# An antibody Fv against the helical face of PqqD

The surface covered by the binder was a largely helical face of coenzyme PQQ synthesis protein D (PqqD) from Bacillota, where nonpolar side chains lay beside a stretch of acidic ones. The binder was an antibody Fv. All structures and binding outcomes described here came from structure prediction, and none was measured.

Target sequence: MKLKNGIVTNSIDGESFAIATGEASKSFNGLIKNNPTAAYIFELLKTEQTEESIVKAMMDKYEVDEATVKADVNELLNLLKSKNLIEE

Starting design: VH: EVQLVQSGAEVKKPGSSVKVSCKASGGSISNFPISWVRQAPGQGLEWMGGISLMFDVTNYAQKFQGRVTITADESTSTAYMELSSLRSEDTAVYYCARVDSLLGVRLGGIDSWGQGTLVTVSS VL: NFMLTQPHSVSESPGKTVTISCTRSSGNIGNHLVYWYQQRPGSAPTTVIYRGSKRPSGVPDRFSGSIDSSSNSASLTISGLKTEDEADYYCQSGDSSGKTGVFGGGTKLTVL

The two are predicted to dock like this:
């Protein structure tokens, strides 16, 4: 899975943003705000990923237990899919 | 340190509405979800709903669907819970709470609580 | 849909150890994050255990949380009981969607 084309990420004053552009904006109308931790997952999703590879990358980068990472990654991916931001 | 400060106690009549505010300081409500939990006198904690501005997510417990509205004002870092068509059984302390969500998408699991707002519904 | 069941009350003497259980009716409790809240009379709840077993800063190490997948339960253990520990204790765990959090019914701890 990866982000659909037309998703742009940026960071301003410690806040991360995701903005749908192009074809993605037709299926998602709004500014997505995120935190720096979620922004890392958006960077990973610029290329093909699995839920497992995202969890592994998060555990390598952050001092966080596997159960917490799995729960939050799963919820984020489901949210992104529901907003039609993911190519599977 | 994030602190949540709620509006003061209210006395309401049956059939009216109440809107409770929750101001966050030490952090922005655009960076973490806020949940609303109530507790009737002598009763346990009951989840009402929550909001995450990050992904424009709002969800309500089935019991309150259609009567509760949860909103937020990012510019003032303030969340709101409005409960309509009040009944005597809505007499409770209403808490706002910061959700412990690594990515800001979950609405359960609380790390920080507001002081509570007593809403009394009486004739 | 699931329920979290806690004993209604527990009591123990100062200096002793108490364990408060939180049993999940369906789904594996080990697949969900569990939180424990302490509520003293007239006060807002405070988080004493997060993410199953972790303590927030300022919570004494005599508070501990654990998960037992075989009984499908979580436990809050308080050792070296003090009179200030007298409170109501609630567990909370996630549903399968992650979009809500179910509370246990609460346990009144009396320190006598």
């Amino acid at each position: 899975m990866k982000l659909k084309n037309g998703i742009v990420t940026n960071s301003i004053d410690g806040e991360s943003f995701a903005i749908a552009t192009g074809e993605a904006s037709k299926s998602f109308n709004g500014l997505i705000k995120n935190n720096p931790t979620a922004a890392y997952i958006f960077e990973l999703l610029k290329t093909e990923q699995t839920e497992e590879s995202i969890v592994k990358a998060m555990m390598d980068k952050y001092e966080v237990d596997e159960a917490t990472v799995k729960a939050d990654v799963n919820e984020l991916l489901n949210l992104l899919k529901s907003k039609n931001l993911i190519e599977e | 340190e994030v602190q949540l400060v709620q509006s003061g106690a209210e006395v309401k009549k049956p059939g009216s509405s109440v809107k409770v505010s929750c101001k966050a300081s030490g952090g922005s409500i655009s960076n973490f979800p806020i949940s609303w939990v109530r507790q009737a006198p002598g009763q346990g904690l009951e989840w009402m709903g929550g909001i995450s501005l990050m992904f424009d997510v709002t969800n309500y417990a089935q019991k309150f669907q259609g009567r509760v509205t949860i909103t937020a004002d990012e510019s003032t870092s303030t969340a709101y819970m409005e409960l309509s068509s009040l009944r005597s059984e809505d007499t409770a302390v209403y808490y706002c709470a910061r959700v412990d969500s690594l990515l800001g998408v979950r609405l359960g699991g609380i790390d920080s609580w507001g002081q509570g707002t007593l809403v009394t519904v009486s004739s | 849909n699931f329920m979290l069941t806690q004993p209604h009350s527990v009591s123990e003497s100062p200096g002793k150890t108490v364990t408060i259980s939180c049993t999940r009716s369906s789904g594996n409790i080990g697949n969900h994050l569990v939180y424990w809240y302490q509520q003293r009379p007239g006060s807002a709840p405070t988080t004493v255990i997060y993410r199953g077993s972790k303590r927030p800063s300022g919570v004494p190490d005599r508070f501990s949380g654990s998960i037992d997948s075989s009984s499908n339960s979580a436990s809050l253990t308080i050792s070296g009981l003090k009179t200030e520990d007298e409170a109501d204790y609630y567990c909370q765990s996630g549903d399968s969607s992650g979009k809500t959090g179910v509370f246990g019914g609460g346990t009144k701890l009396t320190v006598l």

Numbering is sequential along each chain. Binder residues are marked VH or VL, and unmarked residues belong to PqqD. Each step introduced substitutions into the best design so far, called the template, and was judged against it.

## The rim of the site

Step 1 introduced VH S30A + VH S101Y. The first serine had no stable contact, and the second grazed Asp72. The predicted effect on binding was a probable wash, and the template was kept. VH Ala30 made no steady contact and VH Tyr101 still only grazed Asp72, while VH Phe55 lost Phe42 and VH Leu102 lost Val64. Neither new side chain seemed to engage the target enough to matter.

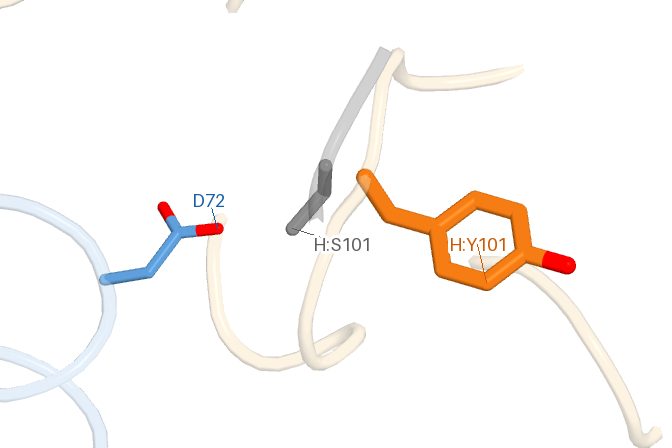
VH S101Y beside Asp72, with the old side chain in gray, the new one in orange and the target in blue. Throughout, dashed lines are the polar contacts of just the one model drawn; a bond that most other predictions lack is treated as absent in the text.

In step 2, VL R51H + VL S97H replaced an arginine resting on Thr68 and a serine brushing Glu75. The modelled variant appeared to bind about as tightly as the template, which was retained. VL His51 kept the packing and hydrogen-bonded to Asp65 and Thr68, and VL His97 brushed Glu75 and Asn78. VH Leu102 no longer packed against Asp72, so gains and losses may have cancelled.

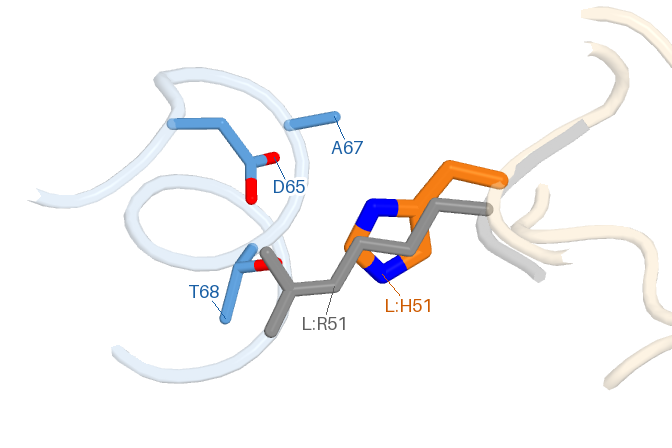
VL R51H with Asp65, Ala67 and Thr68, the old binder superposed on the new pose.

## CDR-H3 and the helical face

Step 3 made VH L103F + VL S96D. The leucine lay against Thr37, Ala38, Ile41, Asp72, Val73 and Leu76, with a backbone hydrogen bond to Asp72, and the serine had no regular partner. Predicted binding improved, and the variant became the template. VH Phe103 lost the hydrogen bond but kept the packing and reached Met58, whereas VL Asp96 only grazed Asn78. Nearby, VH Leu102 gained a backbone hydrogen bond to Asn35, VH Val105 reached Leu79, and VH Arg106 formed a salt bridge with Glu75. The larger ring probably filled this mostly nonpolar pocket better, although neither substitution was tested alone.

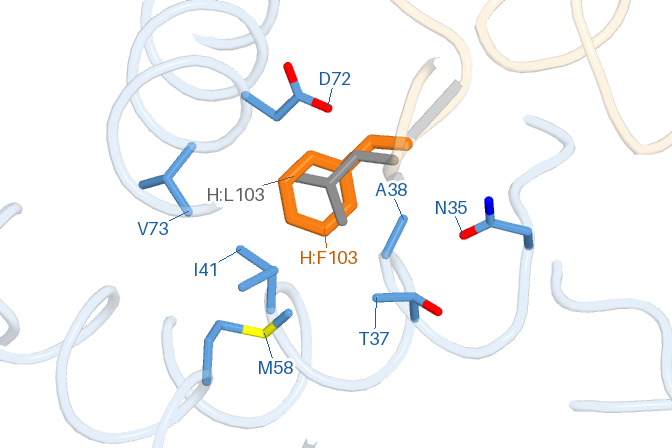
VH L103F among Thr37, Ala38, Ile41, Met58, Asp72 and Val73.

Step 4, VH F103L + VL L33F, removed that ring and replaced a leucine touching Ala67, Thr68 and Ala71. The pair compromised predicted affinity and was dropped. VH Leu103 did not reach Met58, and VL Phe33 lay against Asp65 and Thr68. VH Met54 gained Asn34, but VH Leu102 lost its packing with Asp72 and VH Val105 lost Leu79. This fitted a preference for phenylalanine in the pocket, though the VL substitution may have contributed.

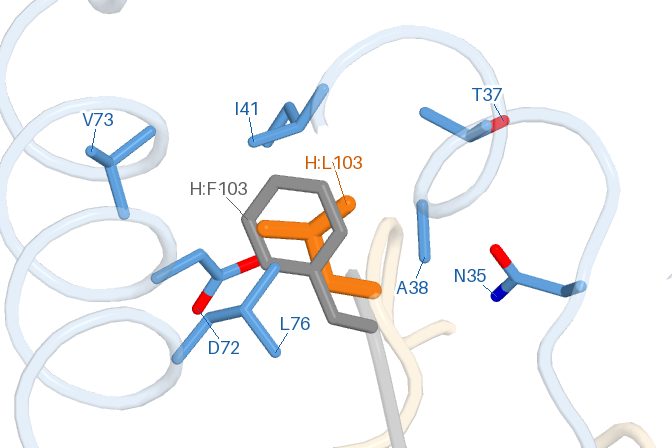
VH F103L among Thr37, Ala38, Ile41, Asp72, Val73 and Leu76.

Step 5 tested VH V105Y + VH R106Y. The valine had packed against Glu75, Leu76 and Leu79, and the arginine had formed salt bridges with Asp72 and Glu75. With both tyrosines in place, the Fv was expected to bind far worse, and the template stood. No reliable pose emerged. Crowding at the valine site and loss of the positive charge were both plausible causes.

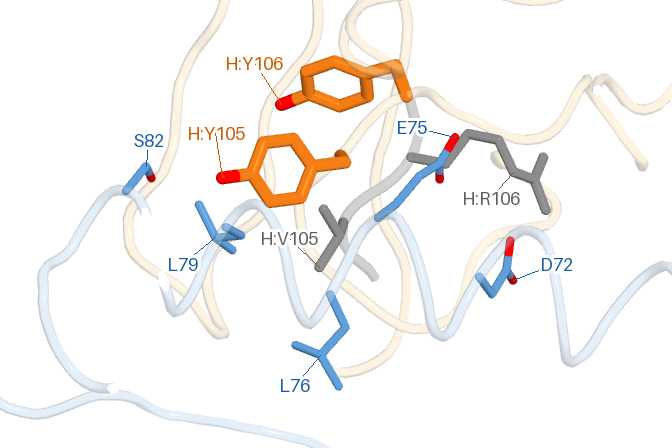
VH V105Y + VH R106Y superposed on the template pose, near Asp72, Glu75, Leu76 and Leu79.

## CDR-H1, CDR-L1 and neighbouring loops

In step 6, VH S30R + VL G98I altered residues in marginal contact with Lys33 and Glu75, respectively. The prediction was a probable impairment, and neither was kept. VH Arg30 hydrogen-bonded to the Leu31 backbone and lay against Lys33, while VL Ile98 packed against Glu75. The backbone bond to Asn35 passed from VH Leu102 to VH Phe103. Repulsion between the arginine and Lys33 may have outweighed the added contacts.

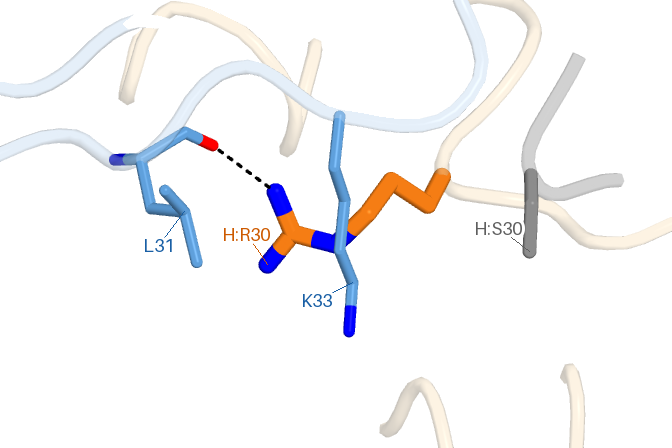
VH S30R beside Leu31 and Lys33.

Step 7, VH S30R + VL L33N, again replaced the serine near Lys33, now together with the leucine on Ala67, Thr68 and Ala71. The modelled variant appeared to bind less tightly than the template and was set aside. VL Asn33 traded that packing for a hydrogen bond to Thr68, and VH Arg30 again sat against Lys33. The recurrence made like-charge repulsion a likelier explanation without isolating it.

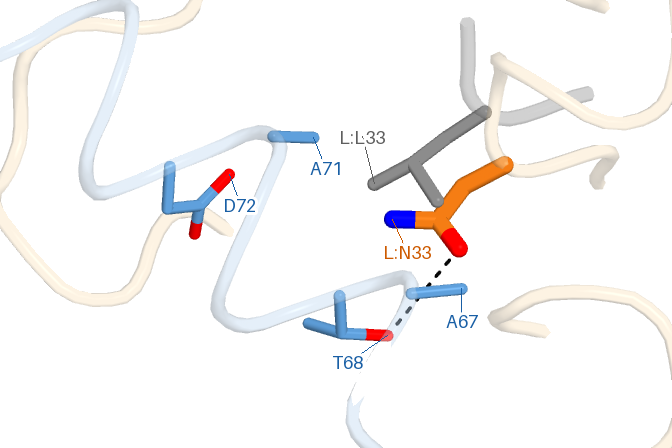
VL L33N near Ala67, Thr68, Ala71 and Asp72.

Step 8 made VH L102P + VL L33F. VH Leu102 had packed against Asp72 and formed backbone hydrogen bonds to it and Asn35, and VL Leu33 had covered Ala67, Thr68 and Ala71. The computed outcome was a steep decline, leaving the template unchanged. The variant could not be placed with confidence. Proline lacks an amide hydrogen and restricts the backbone, so it may have disrupted the loop's hydrogen bonding.

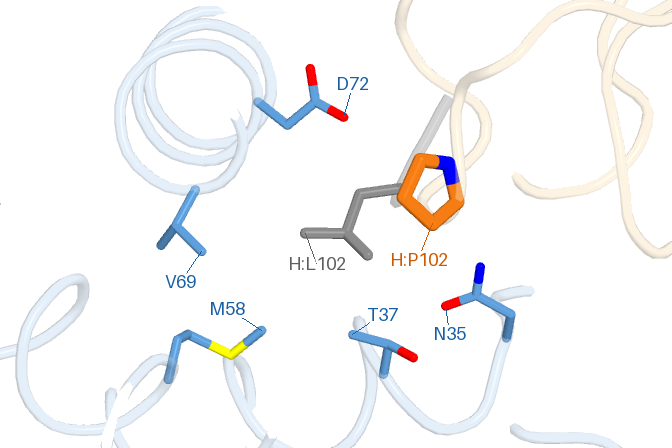
VH L102P superposed on the template pose, near Asn35, Thr37, Met58, Val69 and Asp72.

## CDR-H2, CDR-H3 and CDR-L2

Step 9 introduced VH F55R + VL R51L. The phenylalanine had contacted Ile32, Asn34, Ala38, Phe42, Leu76 and Leu79, and the arginine Thr68. The substitutions lowered predicted affinity and were discarded. In a shifted pose, VH Arg55 gave up that packing for hydrogen bonds to Ser27. VL Leu51 lay on Ala67 and Thr68, and VL Leu33 lost Thr68. A charged side chain probably suited the largely hydrophobic patch poorly.

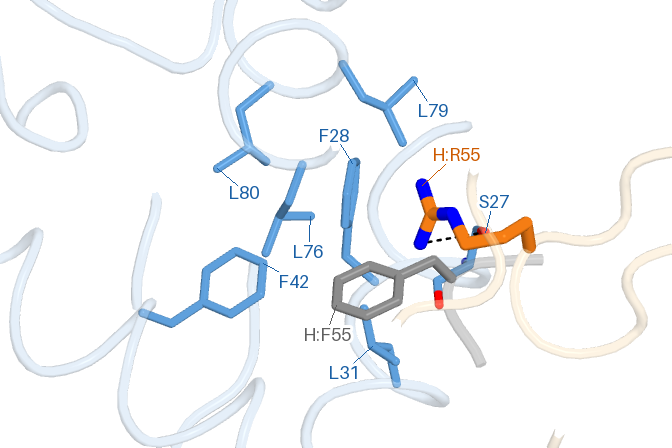
VH F55R with Ser27, Phe42, Leu76 and Leu79.

In step 10, VH M54Q + VH V105F replaced a methionine on Asn35 and the valine on Glu75, Leu76 and Leu79. With these in place, the Fv was predicted to bind far worse, so the template remained. No dependable pose was found. As in step 5, an aromatic ring at VH position 105 may have been too bulky, though the glutamine could also have been responsible.

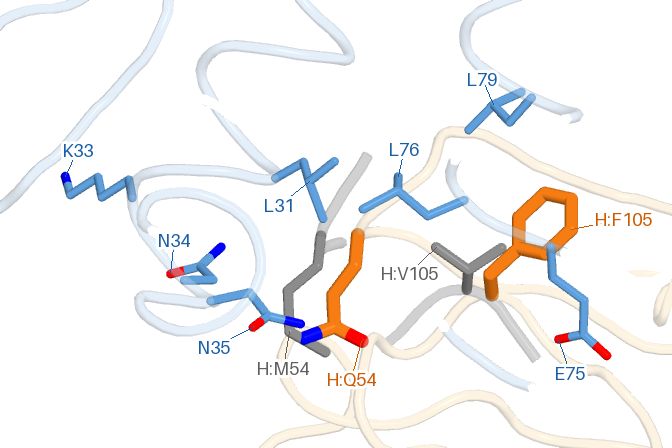
VH M54Q + VH V105F near Lys33, Asn34, Asn35, Glu75, Leu76 and Leu79.

Step 11, VH F103D + VH R106G, changed the ring that reached Ile41 and Met58 and the arginine paired with Asp72 and Glu75. Modelling indicated a probable severe impairment, and the pair was rejected. The binding mode was unresolved. Burying a carboxylate near Asp72 while removing the neighbouring positive charge would likely cost both packing and electrostatic attraction.

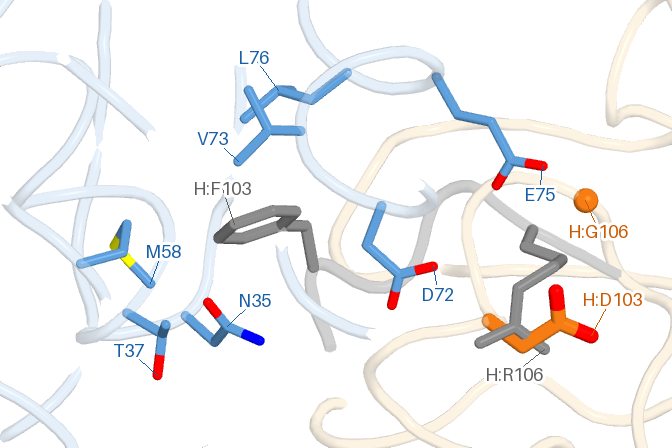
VH F103D + VH R106G superposed on the template pose, near Met58, Asp72, Val73, Glu75 and Leu76.

Step 12 tested VH G104Q + VL K54N. The glycine had no consistent contact, and the lysine lay against Asp65. The variant was expected to bind less tightly than the template and was not carried forward. Its pose was too uncertain for contacts to explain the result, although glycine may have allowed a loop shape that glutamine disfavored.

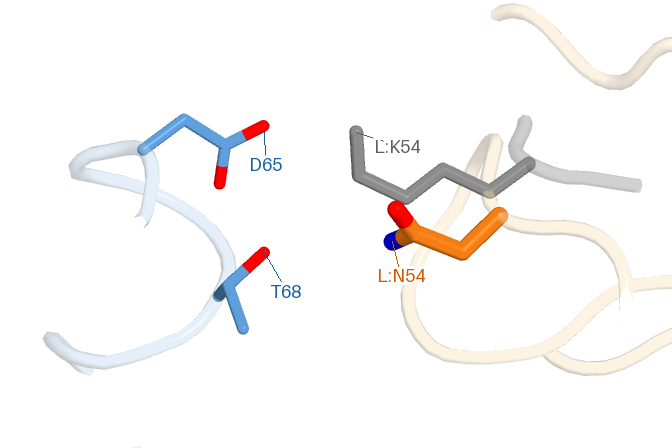
VL K54N near Asp65 and Thr68.

Step 13 made VH S101I + VL K54E, replacing the serine that grazed Asp72 and the same lysine on Asp65. Predicted binding declined sharply, and the template was kept. No trustworthy pose was obtained. Glutamate may have repelled Asp65, or the branched isoleucine may have strained CDR-H3 at a position that had tolerated tyrosine.

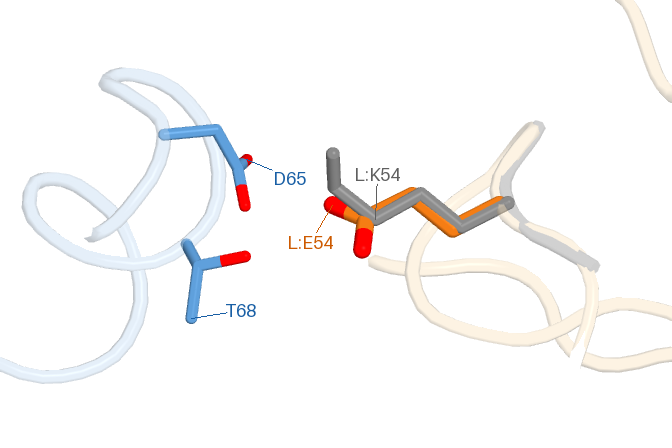
VL K54E superposed on the template pose, near Asp65 and Thr68.

In step 14, VH F55V + VH L102N replaced the phenylalanine on the patch around Phe42, Leu76 and Leu79, and the leucine whose backbone bonded to Asn35 and Asp72. The pair boosted predicted affinity and gave a new template. The pose shifted, with VH Val55 touching only Leu79. VH Asn102 kept the backbone bond to Asn35 and both packed against and hydrogen-bonded to Asp72. VH Phe103 gained Asn35 but lost Met58 and Val73, and VL Asp96 gained a backbone hydrogen bond to Asn78. An amide may have suited Asp72 better, while a small nonpolar residue may have let the Fv settle differently.

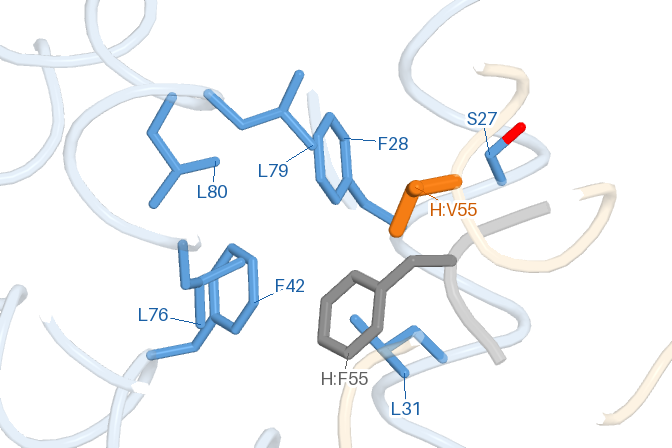
VH F55V with Phe28, Leu31, Phe42, Leu76 and Leu79.

## Around the acidic stretch

Step 15 introduced VH R106Y + VL G98K. The arginine had bridged Asp72 and Glu75, and the glycine had skimmed Glu75. With these substitutions, the Fv was computed to bind far worse, and the template stood. VH Tyr106 hydrogen-bonded to Asn74 and packed against Glu75, which also gained backbone bonds from CDR-H3. VL Lys98 found no stable partner, and VH Phe103 lost Ile41. The new hydrogen bonds apparently could not replace the salt bridges and pocket packing.

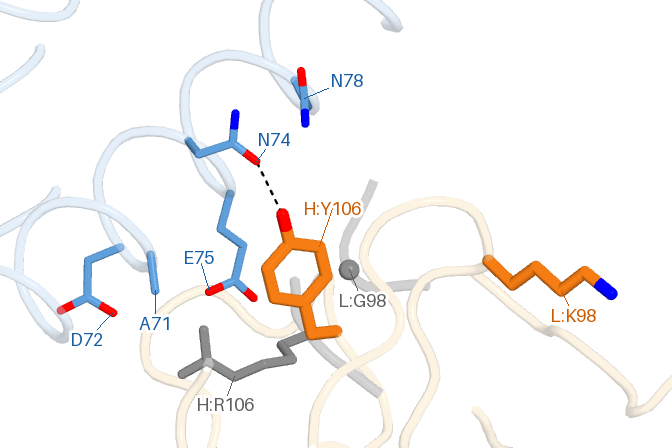
VH R106Y + VL G98K near Asp72, Asn74, Glu75 and Asn78.

Step 16, VH G108Y + VL L33Q, changed a glycine without steady contacts and a leucine now resting on Ala67 and Ala71. The prediction was a probable improvement, and the variant became the template. VH Tyr108 made no steady contact either, and VL Gln33 only brushed Ala71 and Glu75. However, VL Arg51 left Thr68 and took over the Asp72 salt bridge from VH Arg106. VL Lys54 gained a hydrogen bond to Thr68, and VL Asp96 lost its bond to Asn78. The benefit was probably indirect, since the new residues' own contacts did not explain it.

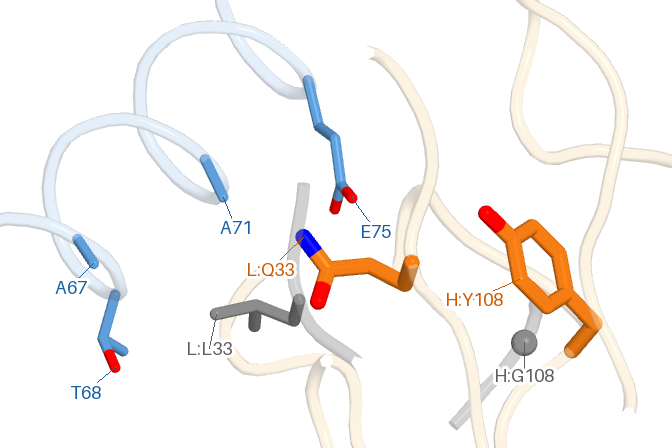
VH G108Y + VL L33Q with Ala67, Thr68, Ala71 and Glu75.

Step 17 tested VH D56G + VL K54N. The aspartate had grazed Ser27, and the lysine had formed a salt bridge with Asp65 and a hydrogen bond to Thr68. The modelled variant appeared to bind about as tightly as the template, which was retained. VH Gly56 still grazed Ser27, while VL Asn54 had no lasting contact. The lysine's bonds thus seemed dispensable here, hinting that VH G104Q caused the decline in step 12, albeit on a different template.

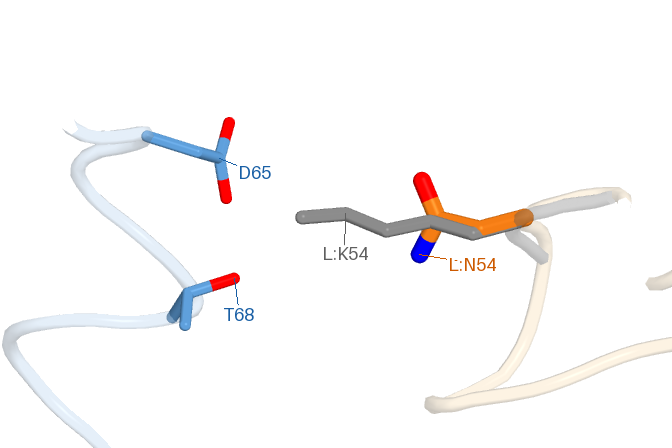
VL K54N beside Asp65 and Thr68.

## The assembled interface

The best design came from step 16 and carried VH F55V + VH L102N + VH L103F + VH G108Y + VL L33Q + VL S96D. It was predicted to bind far better than the starting design, with a confidently modelled interface.

Final design: VH: EVQLVQSGAEVKKPGSSVKVSCKASGGSISNFPISWVRQAPGQGLEWMGGISLMVDVTNYAQKFQGRVTITADESTSTAYMELSSLRSEDTAVYYCARVDSNFGVRLYGIDSWGQGTLVTVSS VL: NFMLTQPHSVSESPGKTVTISCTRSSGNIGNHQVYWYQQRPGSAPTTVIYRGSKRPSGVPDRFSGSIDSSSNSASLTISGLKTEDEADYYCQSGDDSGKTGVFGGGTKLTVL

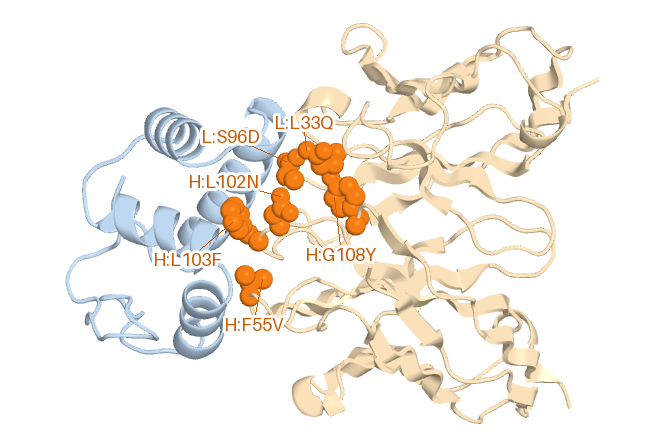
The final complex, with PqqD in pale blue, the Fv in pale orange and side chains that differ from the start as orange spheres.

The predictions favored an interface carried by CDR-H3, although paired substitutions left individual contributions uncertain. They favored phenylalanine at VH 103 against Ala38, Ile41 and Leu76, and compact nonpolar residues at VH 105 and VH 55 against Leu79. VH 102 was best served by a residue such as asparagine, able to hydrogen-bond to Asn35 and Asp72. The acidic stretch was matched by positive charge, with VH Arg106 on Glu75, VL Arg51 on Asp72 and the more replaceable VL Lys54 on Asp65.

The predictions disfavored variants with a charge at VH 55 or VH 103, an aromatic ring at VH 105, proline at VH 102, glutamine at VH 104 or loss of VH Arg106. They also disfavored those that placed like charges together, with arginine at VH 30 beside Lys33 or glutamate at VL 54 near Asp65.